Client: The target is the SRPBCC domain-containing protein from Lentzea.
Target sequence: MDRIERDVLINASRRRVWDALTSAVHGTGRGVTEKVEPESFLSWRRPGPLGPDPVPGNATLVEFTLTPADGGTLLQVVESGFTQLDLPPEEQERYAAGNVGGWGRELDELREHLEK
Starting binder sequence: SEAQIERDKAELRELRRQFDARMRRLRASSDKAEHRRLIAELKSLVAQIEAVLRRLAAAGASGSDFDPGAIAPPSAILGIQFLERKYLQ

Predicted complex (target, then binder):
């Protein structure tokens, strides 16, 4: 699987979601943001499991999309590039599967923070 | 408890720093004796990271600080096995 995704509906404005999201990404201190469309889209190339540097063989691309929905904001995360990791295919799949659950937890925590 | 969760997250951040430092040395080194030492240290760090992640999961908390791919069990373990094959075989 080369692509995973998760989303969450947050009862907050796009600006509030955007500010929290960019603060969280910047706070990781890892990877490089590559494309920024304020309050709308953020892409982030981050290191994989083989060390802290997002170099060929050890990088995935994370894309965040914010859209208006049901009086709040739909935040979607898409991560891709798992098949380019310098790992056997089974390990690439396990890494991707772990990240699906992990993004679910991170998005839920962000929503809970914003809806307090 | 939230206090224990925060202590566990702080421990995880420190273990991540130690892991990252060893990975950088491993990639920069051409000495096989150093590779063996670093991989042994990395295996120990992975075991400690897994223990912290299990405590956080039992408490319903994420260990990733918004970066779930950085230390995902068991992919961290499999990464070490791959590195053993690359650097020691």
């Amino acid at each position: 699987m080369d692509r995973i995704e998760r989303d969450v509906l947050i009862n907050a404005s796009r600006r509030r979601v955007w500010d929290a999201l960019t603060s969280a990404v910047h706070g990781t201190g890892r990877g490089v943001t590559e494309k920024v469309e304020p309050e709308s889209f953020l892409s982030w190339r981050r290191p994989g499991p083989l060390g802290p540097d997002p170099v060929p063989g050890n990088a995935t691309l994370v894309e965040f999309t914010l859209t208006p929905a049901d009086g709040g904001t739909l935040l979607q995360v898409v991560e891709s590039g798992f098949t380019q990791l310098d790992l056997p295919p089974e390990e690439q799949e396990r890494y991707a599967a772990g990240n699906v659950g992990g993004w679910g937890r991170e998005l839920d925590e962000l929503r809970e923070h914003l809806e307090k | 408890s939230e206090a224990q969760i925060e202590r566990d997250k702080a421990e995880l951040r420190e273990l991540r720093r130690q892991f990252d430092a060893r990975m950088r040395r491993l990639r920069a080194s051409s000495d096989k004796a150093e590779h063996r030492r670093l991989i042994a240290e990395l295996k120990s760090l992975v075991a400690q990271i897994e223990a912290v992640l299990r405590r956080l999961a039992a408490a319903g908390a994420s260990g990733s600080d918004f970066d779930p791919g950085a230390i995902a069990p068991p992919s961290a373990i499999l990464g070490i096995q791959f590195l053993e094959r690359k650097y020691l075989q």
All structures and outcomes here are computed, not measured: each change in binding reflects how a structure prediction model scores that mutant's interface. Take the binder's loop residue Asp67 first. What does Asp67 to Trp do?

Consultant: Predicted binding is essentially unchanged, so the starting design remains the current lead. Asp67 forms salt bridges with the target's Arg30 and Arg46 and lies against its Trp44. Trp67 gives all that up and rests on the target's Thr28 instead, while the neighbouring Phe66 loses touch with Leu21 and Val25. Those losses would suggest a penalty, and the contacts don't explain why none appears.

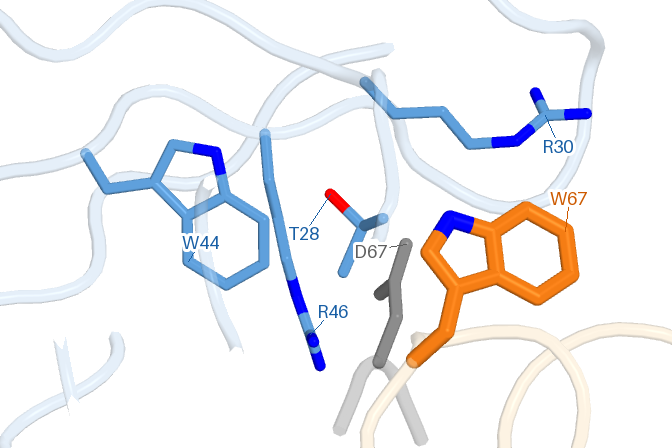
Asp67 to Trp, with the old side chain in gray, the new one in orange and the target's Thr28, Arg30, Trp44 and Arg46 in blue. In every panel, a dashed line is a polar contact in that particular model; some don't hold up in repeat predictions, and the text doesn't count them.

Client: Next, Phe19 to Ile, in the binder's first helix.

Consultant: This mutant is a poorer predicted binder, and the lead stays put. Phe19 makes only slight contact with the target's loop residue Pro49, and the model cannot place Ile19 reliably. Perhaps the smaller, non-aromatic side chain fills the space less well, but with so little contact to lose, that is tentative.

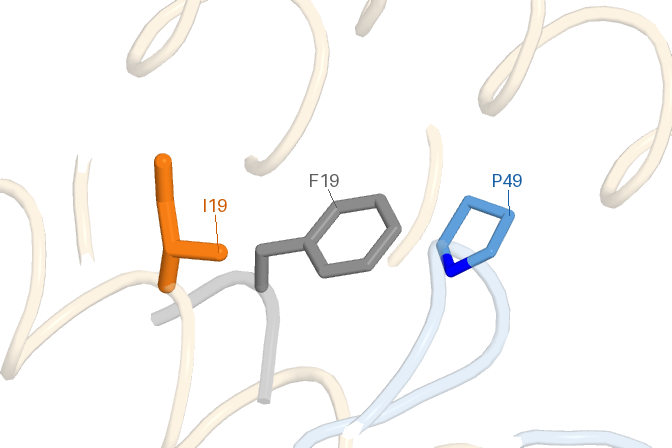
Phe19 to Ile, drawn with the target's Pro49.

Client: Back to position 67, on the same lead. What about Asp67 to Ser?

Consultant: Predicted binding is greatly reduced, so Asp67 is kept. The aspartate's salt bridges to Arg30 and Arg46 are at stake, and the model gives no dependable position for the serine. A likely reason is that serine has neither aspartate's charge to offer the arginines nor tryptophan's bulk to make up for it.

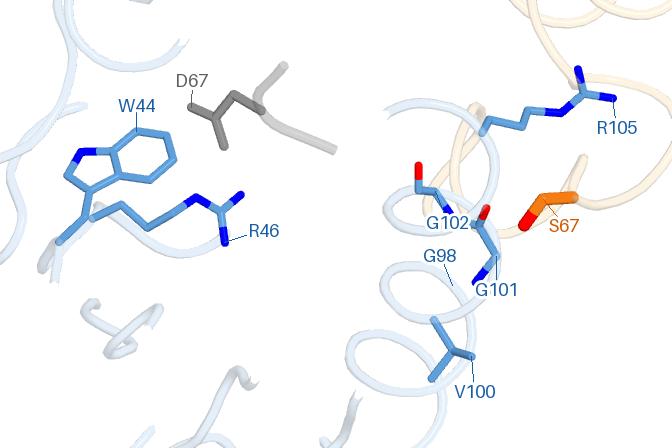
Asp67 to Ser, laid onto the earlier design's pose, with the target's Trp44, Arg46 and Arg105 among the residues drawn.

Client: Now Ala72 to Asp, further along the same loop region.

Consultant: It is a far better predicted binder and becomes the current lead. The contacts don't say why. Neither Ala72 nor Asp72 holds a lasting contact with the target in these models, and the one listed difference is a loss: the binder's Lys86 no longer pairs with the target's Asp86.

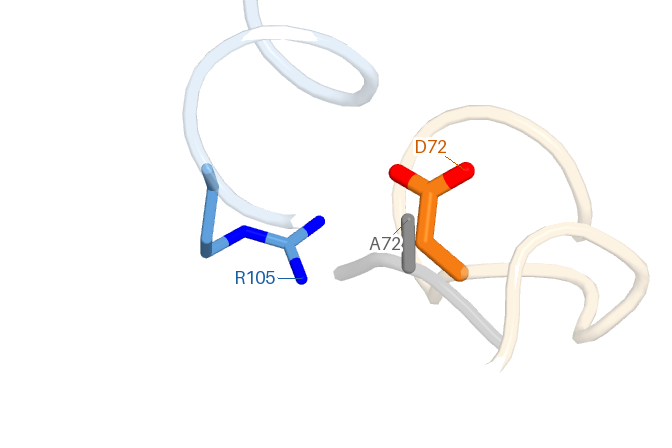
Ala72 to Asp, with the old binder laid onto the new pose and the target's Arg105 drawn.

Client: With Asp72 in place, does Asp67 to Glu keep the useful charge?

Consultant: It keeps the charge, yet the mutant is a poorer predicted binder, and Asp67 stays. In the current lead, Asp67 only grazes the target's Thr28 and Glu106. Glu67 reaches Thr28 and forms a salt bridge with Arg30, which looks like a gain. The contacts therefore don't account for the result; a visible salt bridge is no guarantee of a better prediction.

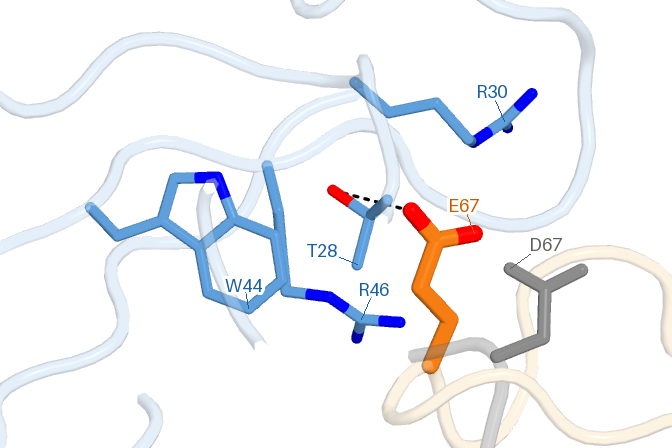
Asp67 to Glu, with the old binder laid onto the new pose and the target's Thr28, Arg30, Trp44 and Arg46 drawn.

Client: Then Arg24 to Gln, in the first helix.

Consultant: Predicted binding drops sharply, and the lead is unchanged. Arg24 lies along the target's Pro52 and forms a salt bridge with Asp53, both in a loop. Gln24 still touches Pro52 but, being neutral, cannot form that salt bridge, which probably matters here. The binder's Arg27 also loses its hydrogen bond to the backbone of the target's Leu50.

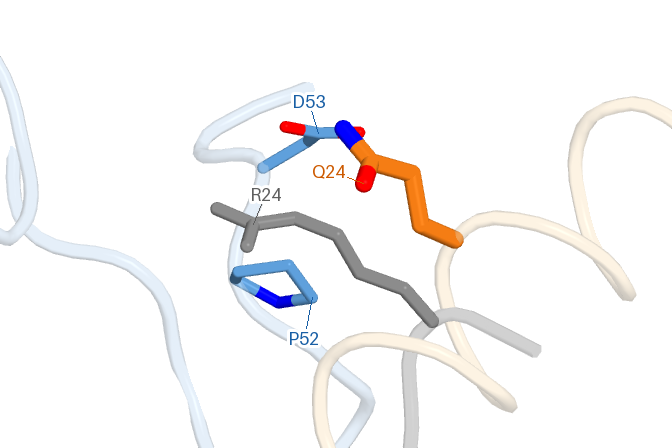
Arg24 to Gln, drawn with the target's Pro52 and Asp53.

Client: And Pro68 to Gln, right after Asp67 in the loop?

Consultant: That mutant is a much poorer predicted binder, so Pro68 remains. Pro68 sits against the target's Trp103, and its backbone hydrogen-bonds to Arg46. Gln68 has no trustworthy placement, so its own contacts can't be read. One plausible factor is the loss of proline's rigid ring, which restricts the shape of the loop.

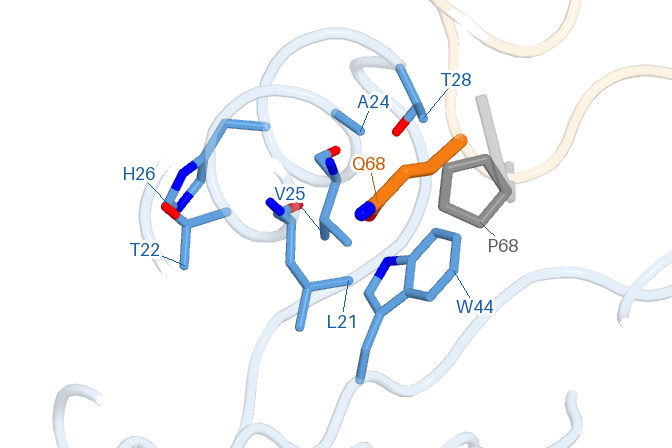
Pro68 to Gln, laid onto the earlier design's pose, with the target's Ala24, Val25, Thr28 and Trp44 among the residues drawn.

Client: Consider Met23 to Ala, beside Arg24.

Consultant: Here too predicted binding is heavily reduced, and Met23 is retained. Its long nonpolar side chain rests on the target's Leu50 and Gly51. Ala23 is probably too short to cover them and leaves only faint contact there. Two hydrogen bonds elsewhere also go: Arg27 to the backbone of Leu50, and the backbone of Pro68 to Arg46.

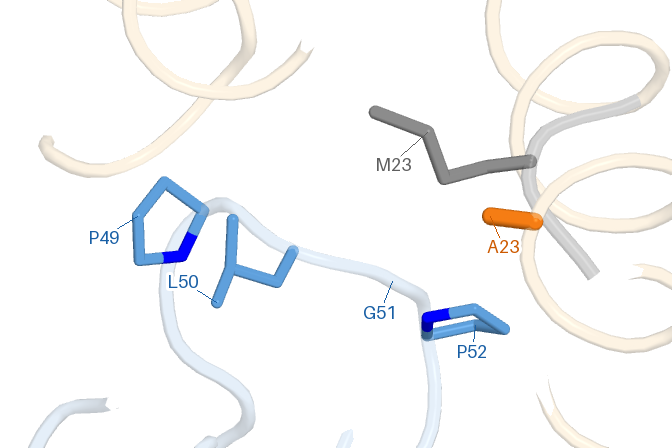
Met23 to Ala, drawn with the target's Pro49, Leu50, Gly51 and Pro52.

Client: If nonpolar length helps at 23, what about Pro68 to Met?

Consultant: The result is a far poorer predicted binder, and the lead still carries Pro68. Met68 actually touches more of the target, reaching Asn99, Gly102, Trp103 and Glu106, but the backbone hydrogen bond to Arg46 is gone. Extra contact evidently doesn't make up for losing proline, whose stiffness may be what the loop needs.

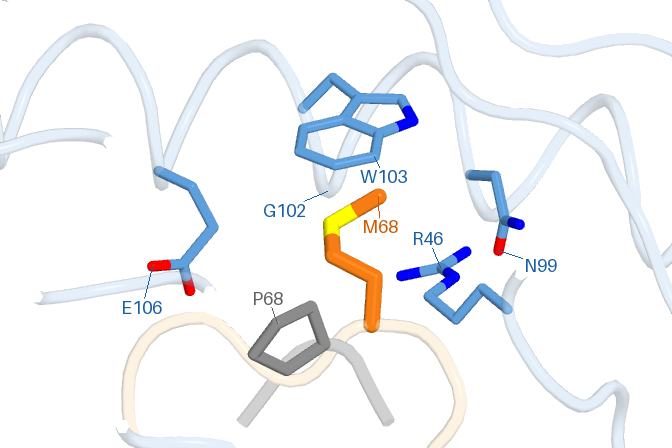
Pro68 to Met, with the old binder laid onto the new pose and the target's Arg46, Asn99, Gly102, Trp103 and Glu106 drawn.

Client: Ala57 to Glu is next, in the second helix.

Consultant: Predicted binding is improved, and the current lead now carries Glu57 as well as Asp72. Neither the alanine nor the glutamate has a lasting contact with the target, so the interface offers no explanation.

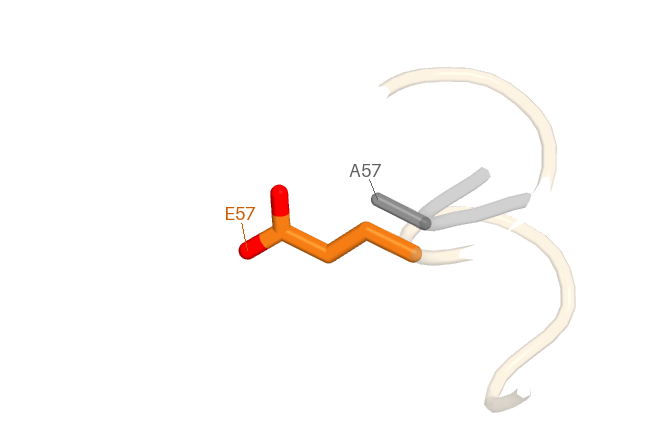
Ala57 to Glu, with the old binder laid onto the new pose and no target residue close enough to be drawn.

Client: On that lead, would Arg24 to Lys work, since it preserves the positive charge?

Consultant: No, it is a much poorer predicted binder, and Arg24 stays. Lys24 makes only marginal contact with Asp53, losing both the salt bridge and the contact with Pro52. Charge alone appears insufficient; arginine's larger, flatter end group may suit this site better. The binder's Asp20 gains a salt bridge with the target's Arg30, but that doesn't rescue the mutant.

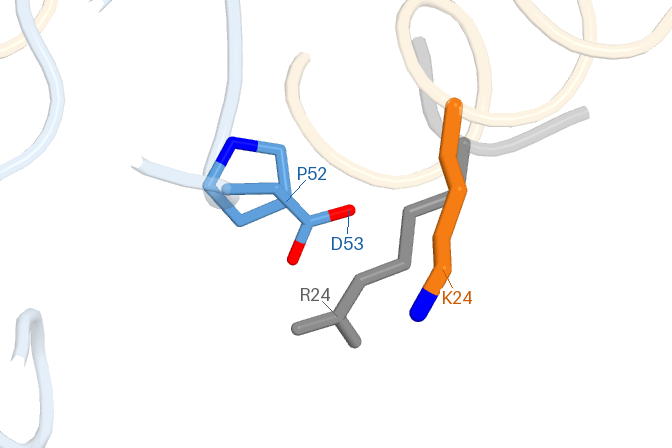
Arg24 to Lys, drawn with the target's Pro52 and Asp53.

Client: Ser64 to Lys, in the loop before Phe66?

Consultant: Predicted binding is much reduced, and Ser64 is kept. Ser64 hydrogen-bonds to the target's helix residue Glu106. Lys64 loses that bond and ends up near the target's Arg105, where two positive charges would be expected to repel. Nearby, the backbone of Phe66 also lets go of Glu106, and Asp67 swaps Thr28 and Arg30 for Trp44.

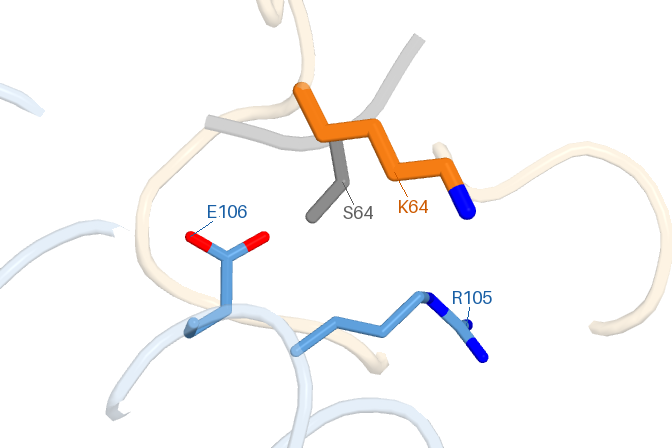
Ser64 to Lys, drawn with the target's Arg105 and Glu106.

Client: Turn to the third helix: Ile80 to Tyr.

Consultant: This one is a far poorer predicted binder, so the lead holds. Ile80 just brushes the target's Leu50, and the model can't settle where Tyr80 goes. The larger, more polar side chain may not fit, though the contacts can't confirm it.

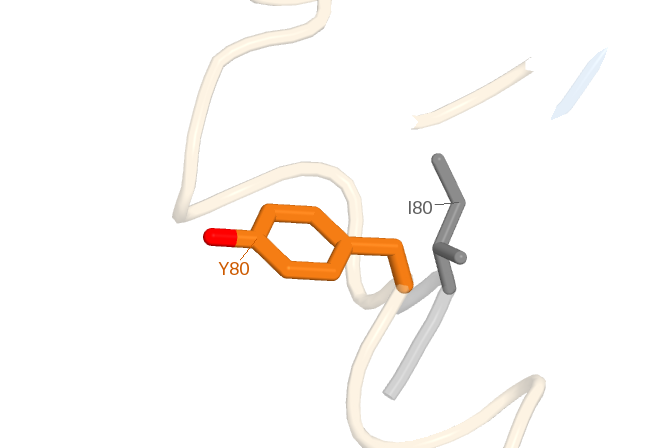
Ile80 to Tyr, laid onto the earlier design's pose, with no target residue close enough to be drawn.

Client: Asp67 to Glu was tried before Glu57 was added. How does it fare on the current lead?

Consultant: Predicted binding falls again, this time by a large margin. In this lead, Asp67 touches Thr28 and bridges both Arg30 and Arg46. Glu67 keeps Arg30 and gains a hydrogen bond to Thr28, but loses Arg46. The extra length may suit this site poorly. Ser75, in the third helix, also loses its backbone hydrogen bond to the target's Glu91. Asp67 remains.

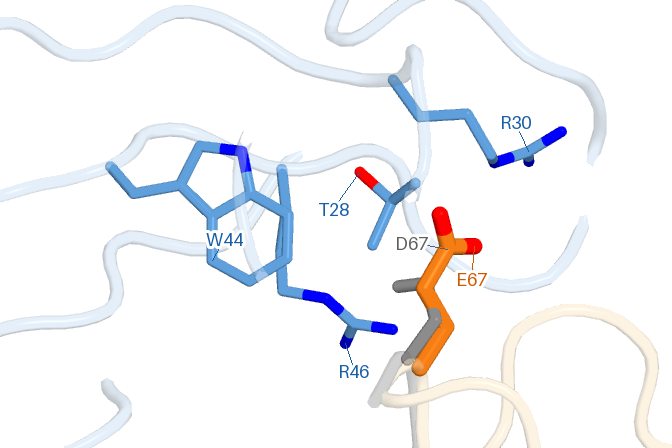
Asp67 to Glu on the later lead, drawn with the target's Thr28, Arg30, Trp44 and Arg46.

Client: Asp72 to Asn would test the charge at 72. What happens?

Consultant: The mutant is a much poorer predicted binder, and Asp72 stays. In the current lead, Asp72 forms a salt bridge with the target's Arg94 and touches Tyr95, despite sitting near the negative Glu91. Asn72 keeps Tyr95 but, without a charge, loses the salt bridge. That suggests the negative charge is useful here, even with Glu91 close by.

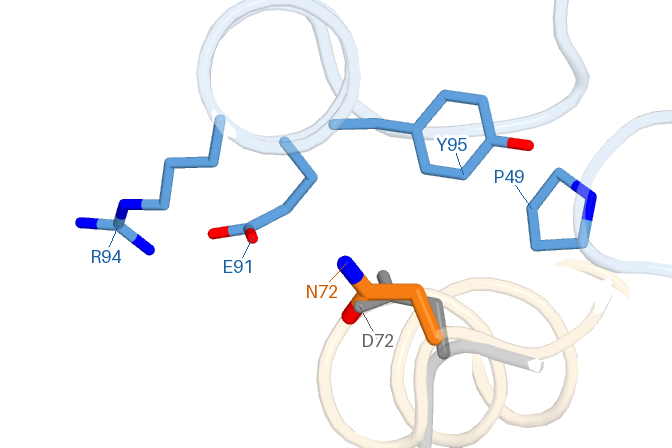
Asp72 to Asn, drawn with the target's Pro49, Glu91, Arg94 and Tyr95.

Client: Gly79 to Met, in the third helix?

Consultant: Predicted binding is strongly reduced, and the lead keeps Gly79. The glycine lies lightly against Leu50, Asp86 and Leu87 of the target, whereas Met79 settles on Pro49. Its bulk may disturb a close fit: in the first helix, Arg24 loses some contact with Asp53, and Arg27 loses Val55. New contacts from Asp20 to Arg30 and from Leu78 to Arg94 don't offset this.

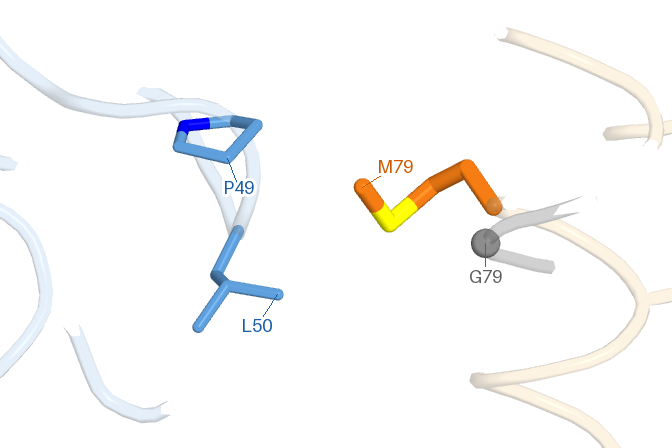
Gly79 to Met, with the old binder laid onto the new pose and the target's Pro49 and Leu50 drawn.

Client: Phe82 to Tyr, one turn further along that helix?

Consultant: It is a better predicted binder and becomes the current lead. Phe82 lies against the target's Asp86; Tyr82 instead covers Leu50, Leu87 and Pro88. Tyrosine keeps the aromatic ring and adds a polar group, which may suit this mixed surface. The whole pose shifts, however: Asp20 now bridges Arg30, and Phe66 reaches Leu110, so the gain can't be pinned on the side chain's own contacts.

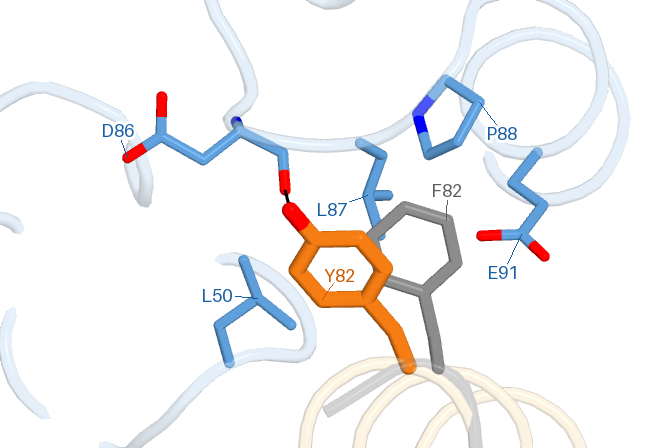
Phe82 to Tyr, with the old binder laid onto the new pose and the target's Leu50, Asp86, Leu87, Pro88 and Glu91 drawn.

Client: On this lead, Pro68 to Val?

Consultant: Predicted binding is greatly reduced, so Pro68 stays. Val68 keeps the backbone hydrogen bond to Arg46, so losing that bond can't be the general reason substitutes fail here. It does leave Ala24, Val25 and Trp44 for Asn99, Gly102 and Glu106 as the pose shifts. Loss of proline's rigidity would fit all three substitutes, though it remains an inference.

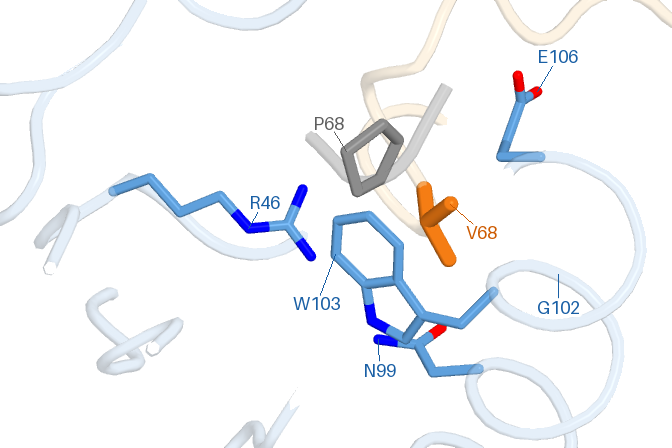
Pro68 to Val, with the old binder laid onto the new pose and the target's Arg46, Asn99, Gly102, Trp103 and Glu106 drawn.

Client: So which design finishes as the best?

Consultant: The one carrying Ala57 to Glu, Ala72 to Asp and Phe82 to Tyr, a far better predicted binder than the starting design.
Final binder sequence: SEAQIERDKAELRELRRQFDARMRRLRASSDKAEHRRLIAELKSLVAQIEAVLRRLEAAGASGSDFDPGAIDPPSAILGIQYLERKYLQ

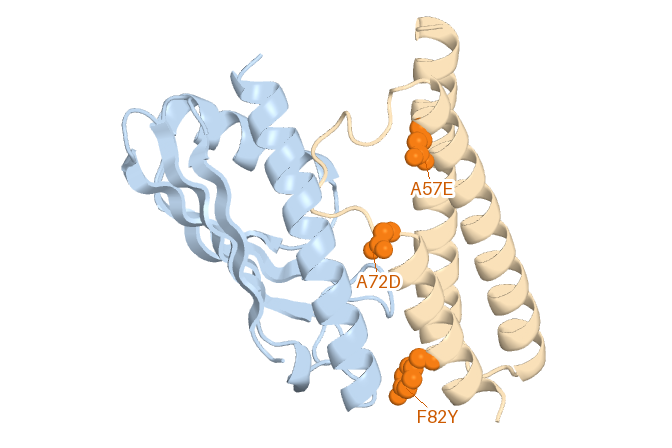
The whole final complex, target in pale blue and binder in pale orange, with the side chains that differ from the start as orange spheres.

Client: What, then, does this target want from a binder?

Consultant: The predictions favor three connected patches. On the first helix, they favor arginine at 24, for the target's Pro52 and Asp53, and a long nonpolar side chain at 23, for Leu50 and Gly51. Neither glutamine nor lysine replaces Arg24, and alanine is too small at 23. Asp20 and Arg27 also make contacts in the final model, with Arg30 and Leu50, but were never varied.

In the loop, they favor proline at 68 over glutamine, methionine or valine. Aspartate at 67 suits the arginine-rich surface; glutamate and serine do worse, and tryptophan only matched it in the starting design. Small, polar Ser64 is preferred to lysine, which lands near Arg105. Aspartate at 72 beats both alanine and asparagine, although its contact with Arg94 is absent from the final model's main contacts, so its role is uncertain.

On the third helix, they favor tyrosine at 82, facing Leu50, Leu87 and Pro88, while glycine at 79 and isoleucine at 80 are best left alone. Glu57 helps without touching the target, for reasons the models don't show.

What to avoid, then, is extra bulk at 79 or 80, positive charge at 64, and the assumption that more contacts or a preserved charge will be enough.